Client: A loop phenylalanine is the landmark of this site on bacterial 5-formyltetrahydrofolate cyclo-ligase, and the binder is a nanobody.

The target sequence: MNTKALRHAARTRRRQLSNQTHEAHSLQLKHLASAYTAFRHSHRIAFYFAADGEIDPAPLVEHARHSGKRCFFPVLRNRPSRSLWFAEHKIEGRLKNNRFGIPEPASHHKHISMPWGLDLIFVPLVAFDTQGNRLGMGGGYYDRTLAFRKNRRHWPGPRLVGLAHECQRVDDLQAKPWDIQLDAIITEQKVYSFR

The starting nanobody: EVQLVESGGGLVQPGGSLRLSCAASGFPFSIAYMSWVRQAPGKGLEWIGRIIYFGFLQYNPSLESLVTISRDNSKNTLYLQMNSLRAEDTATYYCARSNRYSRDPIPGLAYWGQGTTVTVSS

What should I know about them?

Consultant: That residue is target Phe49, in a site built from loops, helices and strands. Every structure and binding effect here is computed rather than measured. Numbering runs sequentially along each chain, without an antibody scheme. Each variant is compared with the reference, the best design so far. Initially that is the starting nanobody, whose position on the target is uncertain.

Client: What does Tyr33Leu + Tyr53Asn do, in the binder's CDR1 and CDR2?

Consultant: That variant is expected to be a weaker binder. Both edits remove an aromatic ring, but neither design is placed reliably, so contacts cannot explain the loss, and neither edit can be blamed alone.

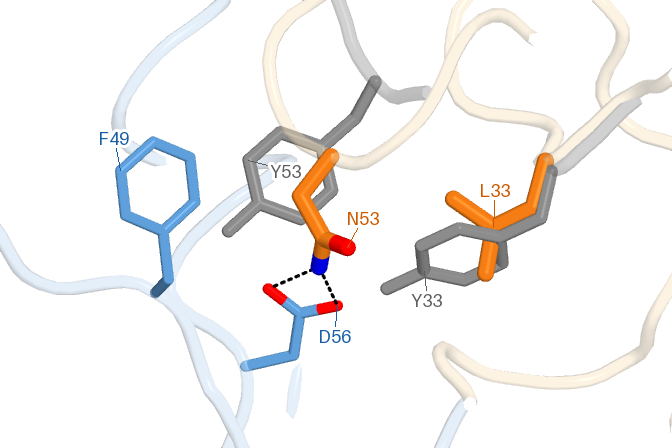
Tyr33Leu + Tyr53Asn, with the old binder laid onto the new pose, old side chains gray, new ones orange, and target Phe49 and Asp56 blue. Here and below, any dashes link polar atoms that lie close in one sampled model; the text goes by what most predictions agree on, which may be fewer bonds.

Client: And Phe56His, in CDR2?

Consultant: A weaker binder is expected. Histidine keeps a ring but is smaller and more polar. The position may prefer a hydrophobic group, though there is no dependable pose to support that inference.

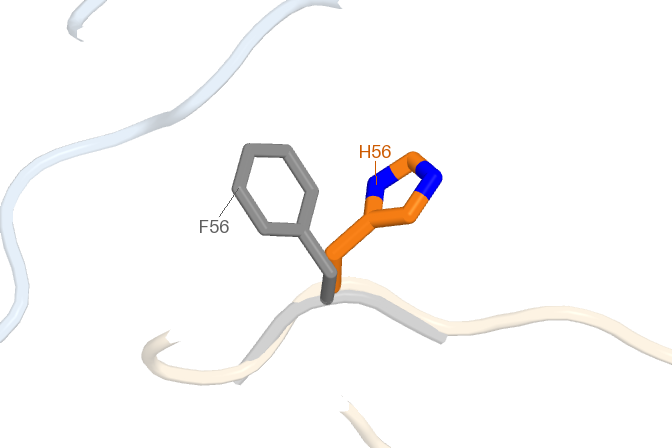
Phe56His, with the old binder laid onto the new pose and no target residue close enough to draw.

Client: How does Gln58Val fare, further along CDR2?

Consultant: It too is expected to be a weaker binder. Valine gives up glutamine's reach and its hydrogen-bonding amide. With the placement unresolved before and after, I cannot name a lost partner.

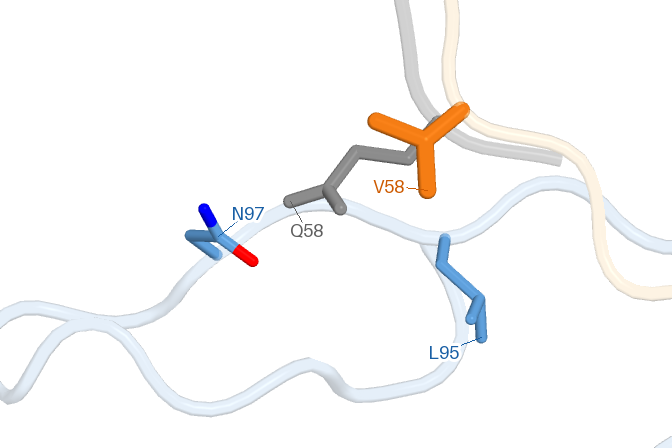
Gln58Val, shown with target Leu95 and Asn97.

Client: What about Tyr53Ile on its own?

Consultant: The expectation is a weaker binder. Isoleucine is hydrophobic, so greasiness alone seems not to replace tyrosine's ring and hydroxyl. Neither model settles the binding geometry well enough to say more.

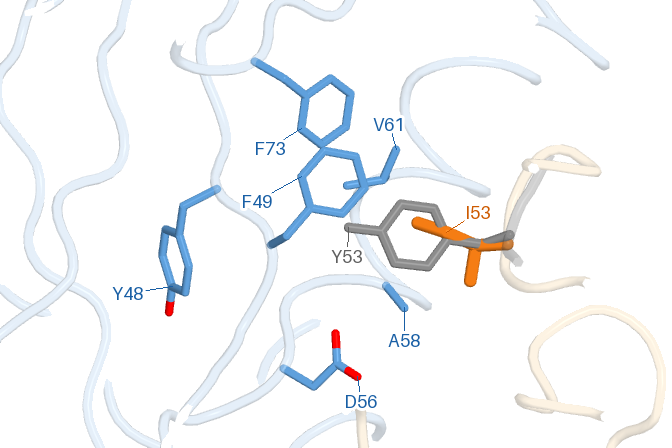
Tyr53Ile, with target residues including Phe49, Ala58, Val61 and Phe73.

Client: In CDR3, what comes of Asn99Asp + Arg100Gln?

Consultant: This pair is expected to make a weaker binder. It adds a negative charge and removes a positive one, which may suit the target poorly. Both poses are uncertain, however, and the effects of the two edits cannot be separated.

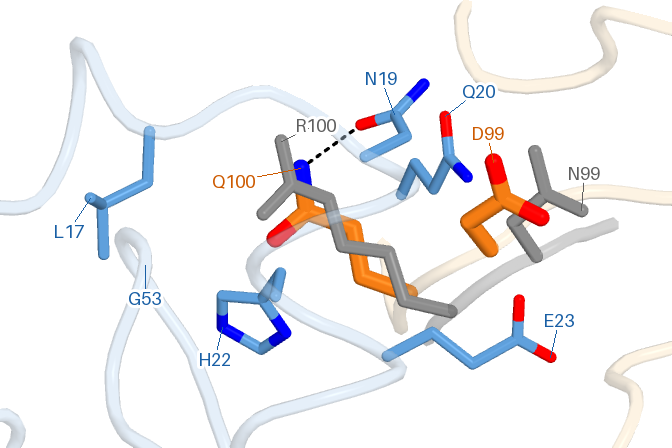
Asn99Asp + Arg100Gln, with target residues including Asn19, Gln20, His22 and Glu23.

Client: And Asn99Phe?

Consultant: This variant is expected to be a stronger binder, and it becomes the reference. The nanobody now has a credible placement, with its Phe99 resting against Asn19 on a target helix. A broad ring plausibly offers more packing surface than the small amide it replaces.

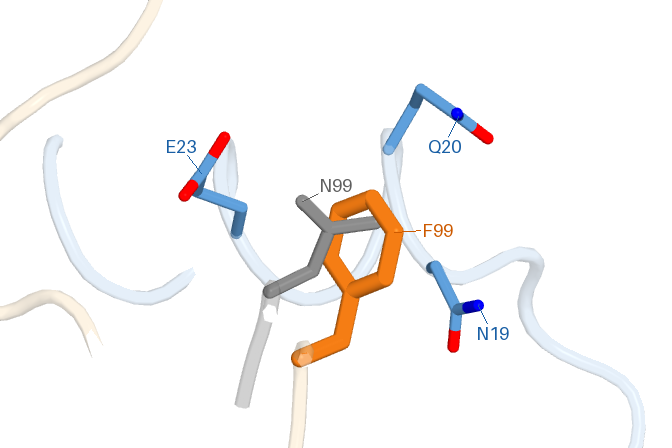
Asn99Phe, shown with target Asn19, Gln20 and Glu23.

Client: With Phe99 in place, what does Leu57Thr do in CDR2?

Consultant: It is expected to be a much stronger binder, so Thr57 is carried forward too. Leucine only grazes target Gly93, Arg94 and Leu95, whereas Thr57 pairs its backbone with those of Gly93 and Leu95 through hydrogen bonds. Threonine branches at its beta carbon and favors an extended backbone, which may help it lie along this target strand.

The neighbors shift as well. Binder Ile52 gains packing against target Phe49, and binder Tyr53 against Val61 and Glu62. Hydrogen bonds from binder Ser30 to target Glu62 and from Tyr53 to the target's Ala50 backbone disappear, as does binder Phe54's contact with target Ala58.

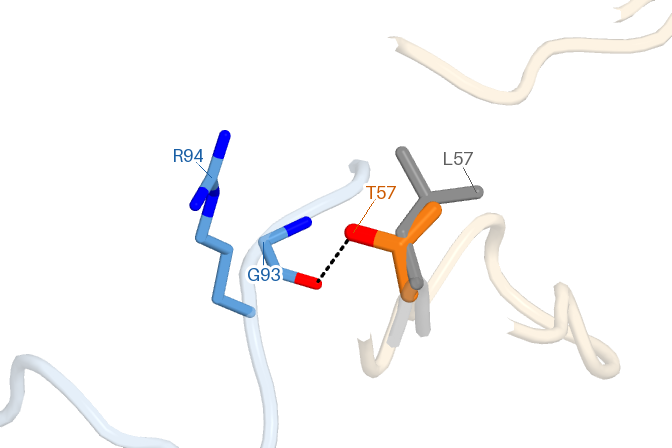
Leu57Thr, shown with target Gly93 and Arg94.

Client: What happens with Phe54His + Arg100Ser, spanning CDR2 and CDR3?

Consultant: A much weaker binder is expected. In the reference, Phe54 nestles among target Val61, Arg65, Cys71, His89, Lys90 and Ile91, and its backbone hydrogen-bonds to Glu62 and Glu92. Binder Arg100 hydrogen-bonds to target Asn19 and leans on His22. After the edits, the nanobody can no longer be placed reliably. Two anchoring points may be disturbed at once, but their shares are unknown.

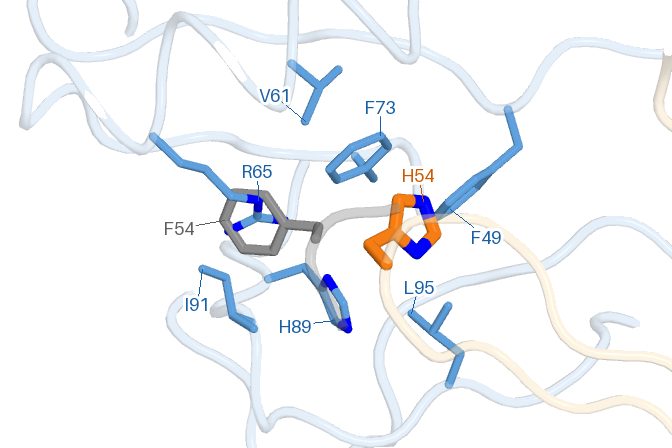
Phe54His, with target residues including Val61, Arg65, His89 and Ile91.

Client: How about Tyr33Phe, in CDR1?

Consultant: That is also expected to be a much weaker binder. Tyr33 both hydrogen-bonds to target Asp56 and packs against it, while phenylalanine hardly reaches it. Binder Ser30 regains its bond to target Glu62, but binder Tyr53 and Phe54 lose their contacts with that glutamate, and Phe54 leaves target Cys71. Since the edit removes only a hydroxyl, its bond to the aspartate is probably important.

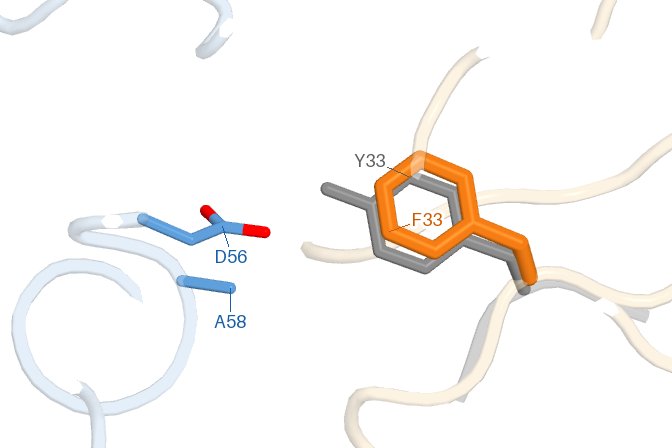
Tyr33Phe, shown with target Asp56 and Ala58.

Client: What is the prediction for Thr57Met?

Consultant: It is expected to be a much weaker binder. Methionine keeps the backbone bonds to target Gly93 and Leu95 and adds packing on Glu92, so its own contacts do not explain the drop. Elsewhere, the same changes around target Glu62 and Cys71 appear as with Tyr33Phe. Threonine outranks both leucine and methionine, suggesting that a short, polar, beta-branched side chain matters beyond the mere presence of those bonds.

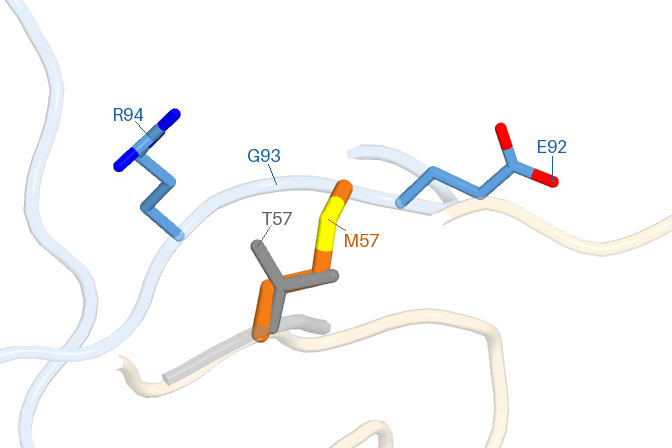
Thr57Met, shown with target Glu92, Gly93 and Arg94.

Client: And Phe56Ala?

Consultant: The variant is expected to be a weaker binder. Phe56 touches target Phe49, Phe73, His89, Gly93 and Leu95, of which alanine retains only His89 and Leu95. Binder Phe54 trades target Cys71 for Phe49, while binder Tyr101 and Arg103 gain hydrogen bonds to the target backbone at Gly101 and Phe100, respectively. Those gains apparently fail to compensate for an underfilled hydrophobic patch.

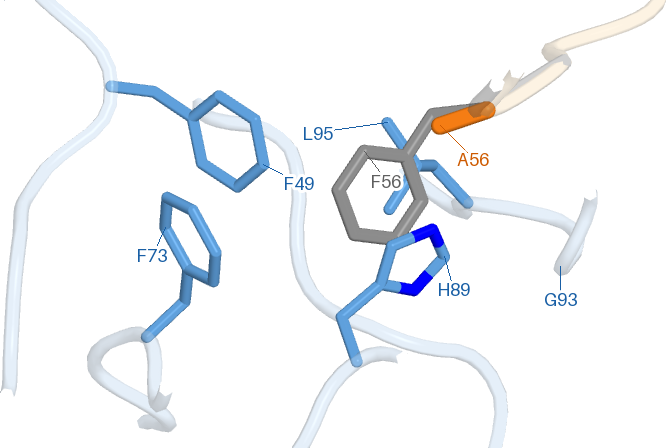
Phe56Ala, shown with target Phe49, Phe73, His89, Gly93 and Leu95.

Client: What does Phe54Leu + Arg103Pro do, in CDR2 and CDR3?

Consultant: Together they are expected to give a stronger binder, and both enter the reference. Leu54 keeps packing on target Val61, Arg65 and His89, adds Phe73, and gives up Cys71, Lys90 and Ile91. Its backbone still bonds to Glu62, with His89 replacing Glu92 as a partner. Binder Pro103 lies against target Gly101, as the arginine does. Leucine may fit more neatly, or proline may stiffen CDR3, but neither edit is isolated here.

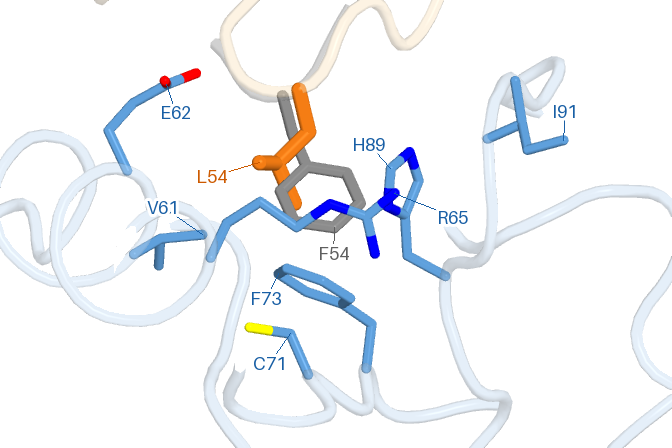
Phe54Leu, with target residues including Val61, Glu62, Arg65, Phe73 and His89.

Client: How does Phe56Leu compare with that reference?

Consultant: It is expected to be about as strong a binder, so Phe56 stays. Leucine holds on to target His89, Gly93 and Leu95 but misses Phe49 and Phe73. Nearby, binder Leu54 exchanges its His89 contacts for a backbone bond with target Glu92. Taken with the histidine and alanine variants, this suggests that position 56 needs hydrophobic bulk more than an aromatic ring.

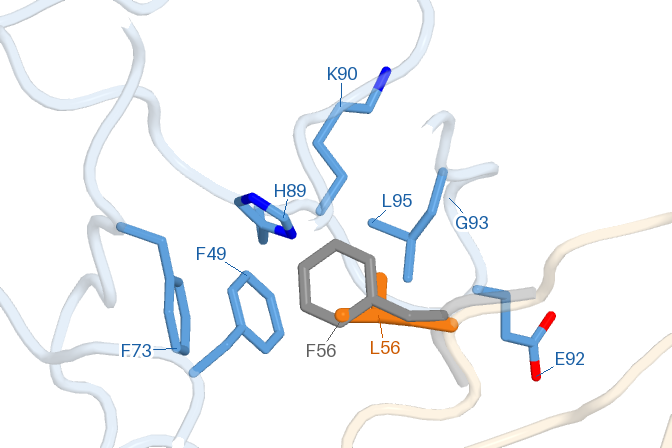
Phe56Leu, with target residues including Phe49, Phe73, His89 and Leu95.

Client: What about Leu54Tyr?

Consultant: Here a weaker binder is expected. Tyrosine keeps the backbone bond to target Glu62, packs against Arg65, Cys71, Phe73, His89 and Lys90, and hydrogen-bonds to the His89 backbone. It loses leucine's contact with Val61, though. The larger, more polar side chain may fit less comfortably despite reaching new neighbors.

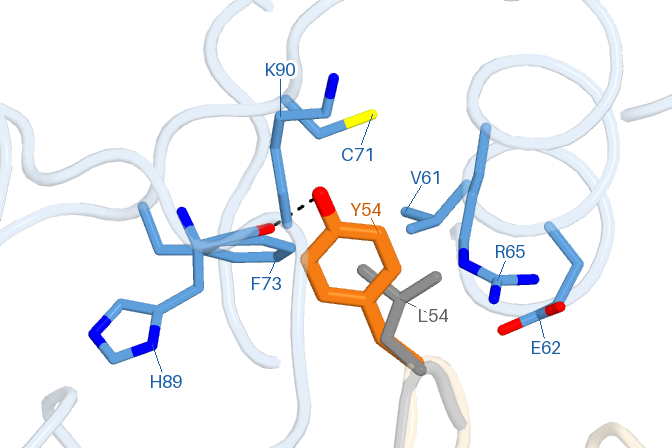
Leu54Tyr, with target residues including Val61, Arg65, Cys71, His89 and Lys90.

Client: And the adjacent pair Tyr53Trp + Leu54Gln?

Consultant: That combination is expected to be a much weaker binder. Trp53 preserves tyrosine's packing on target Phe49, Ala58, Val61 and Phe73, but not Glu62. Gln54 touches only target Glu62 and Arg65, losing leucine's backbone bonds and its packing on Val61, Phe73 and His89. Binder Phe56 also slips off target Gly93. A polar amide among hydrophobic neighbors is a plausible cause, although tryptophan's bulk could contribute.

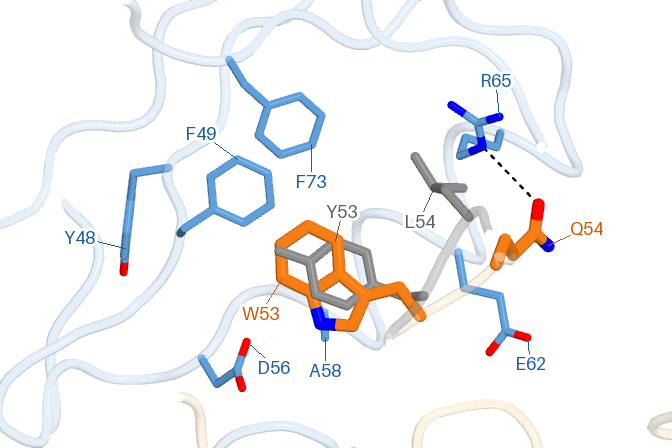
Tyr53Trp + Leu54Gln, with target residues including Phe49, Ala58, Glu62, Arg65 and Phe73.

Client: What does Pro103Ile do in CDR3?

Consultant: A similarly strong binder is expected, and the reference keeps proline. Either side chain sits against target Gly101, so proline's rigidity seems unnecessary at this position.

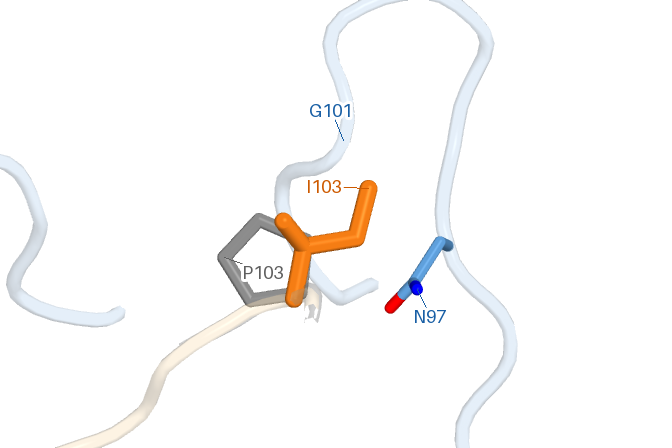
Pro103Ile, shown with target Asn97 and Gly101.

Client: Which design ranks best overall?

Consultant: The one carrying Phe54Leu + Leu57Thr + Asn99Phe + Arg103Pro. It is expected to be a much stronger binder than the start, and its interface is modelled with confidence.

Its sequence: EVQLVESGGGLVQPGGSLRLSCAASGFPFSIAYMSWVRQAPGKGLEWIGRIIYLGFTQYNPSLESLVTISRDNSKNTLYLQMNSLRAEDTATYYCARSFRYSPDPIPGLAYWGQGTTVTVSS

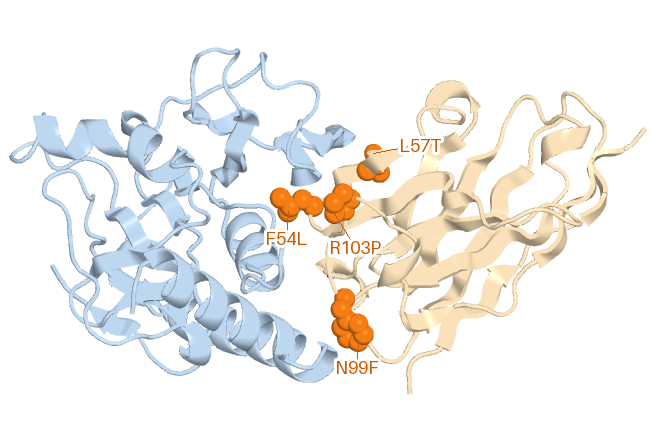
The whole final complex, with the target pale blue, the binder pale orange, and side chains that differ from the start as orange spheres.

Client: So what does this target want from a binder?

Consultant: The predictions favor a hydrophobic CDR2 covering target Phe49, Val61, Phe73 and Leu95. On the binder, that means tyrosine at 53, leucine at 54, and phenylalanine or leucine at 56, alongside Ile52. They strongly favor threonine at 57, where the backbones pair, and tyrosine at 33, whose hydroxyl reaches target Asp56. Glutamine is preferred to valine at 58, perhaps for the hydrogen bond it makes to target Asn97 in the final model.

In CDR3, they favor Phe99 against target Asn19 and Glu23, while position 103 accepts proline or isoleucine. Binder Arg100 bonds to target Asn19 and looks worth keeping, though it is never edited alone. Salt bridges from binder Arg97 to target Glu23 and from framework Glu64 to target Arg94 also appear, but no variant tests them.

The predictions argue against removing the binder's hydroxyl at 33, putting leucine or methionine at 57, using isoleucine at 53 or tyrosine at 54, and making 56 tiny or polar. Histidine and glutamine at 54 also look unfavorable, although that evidence comes only from paired edits.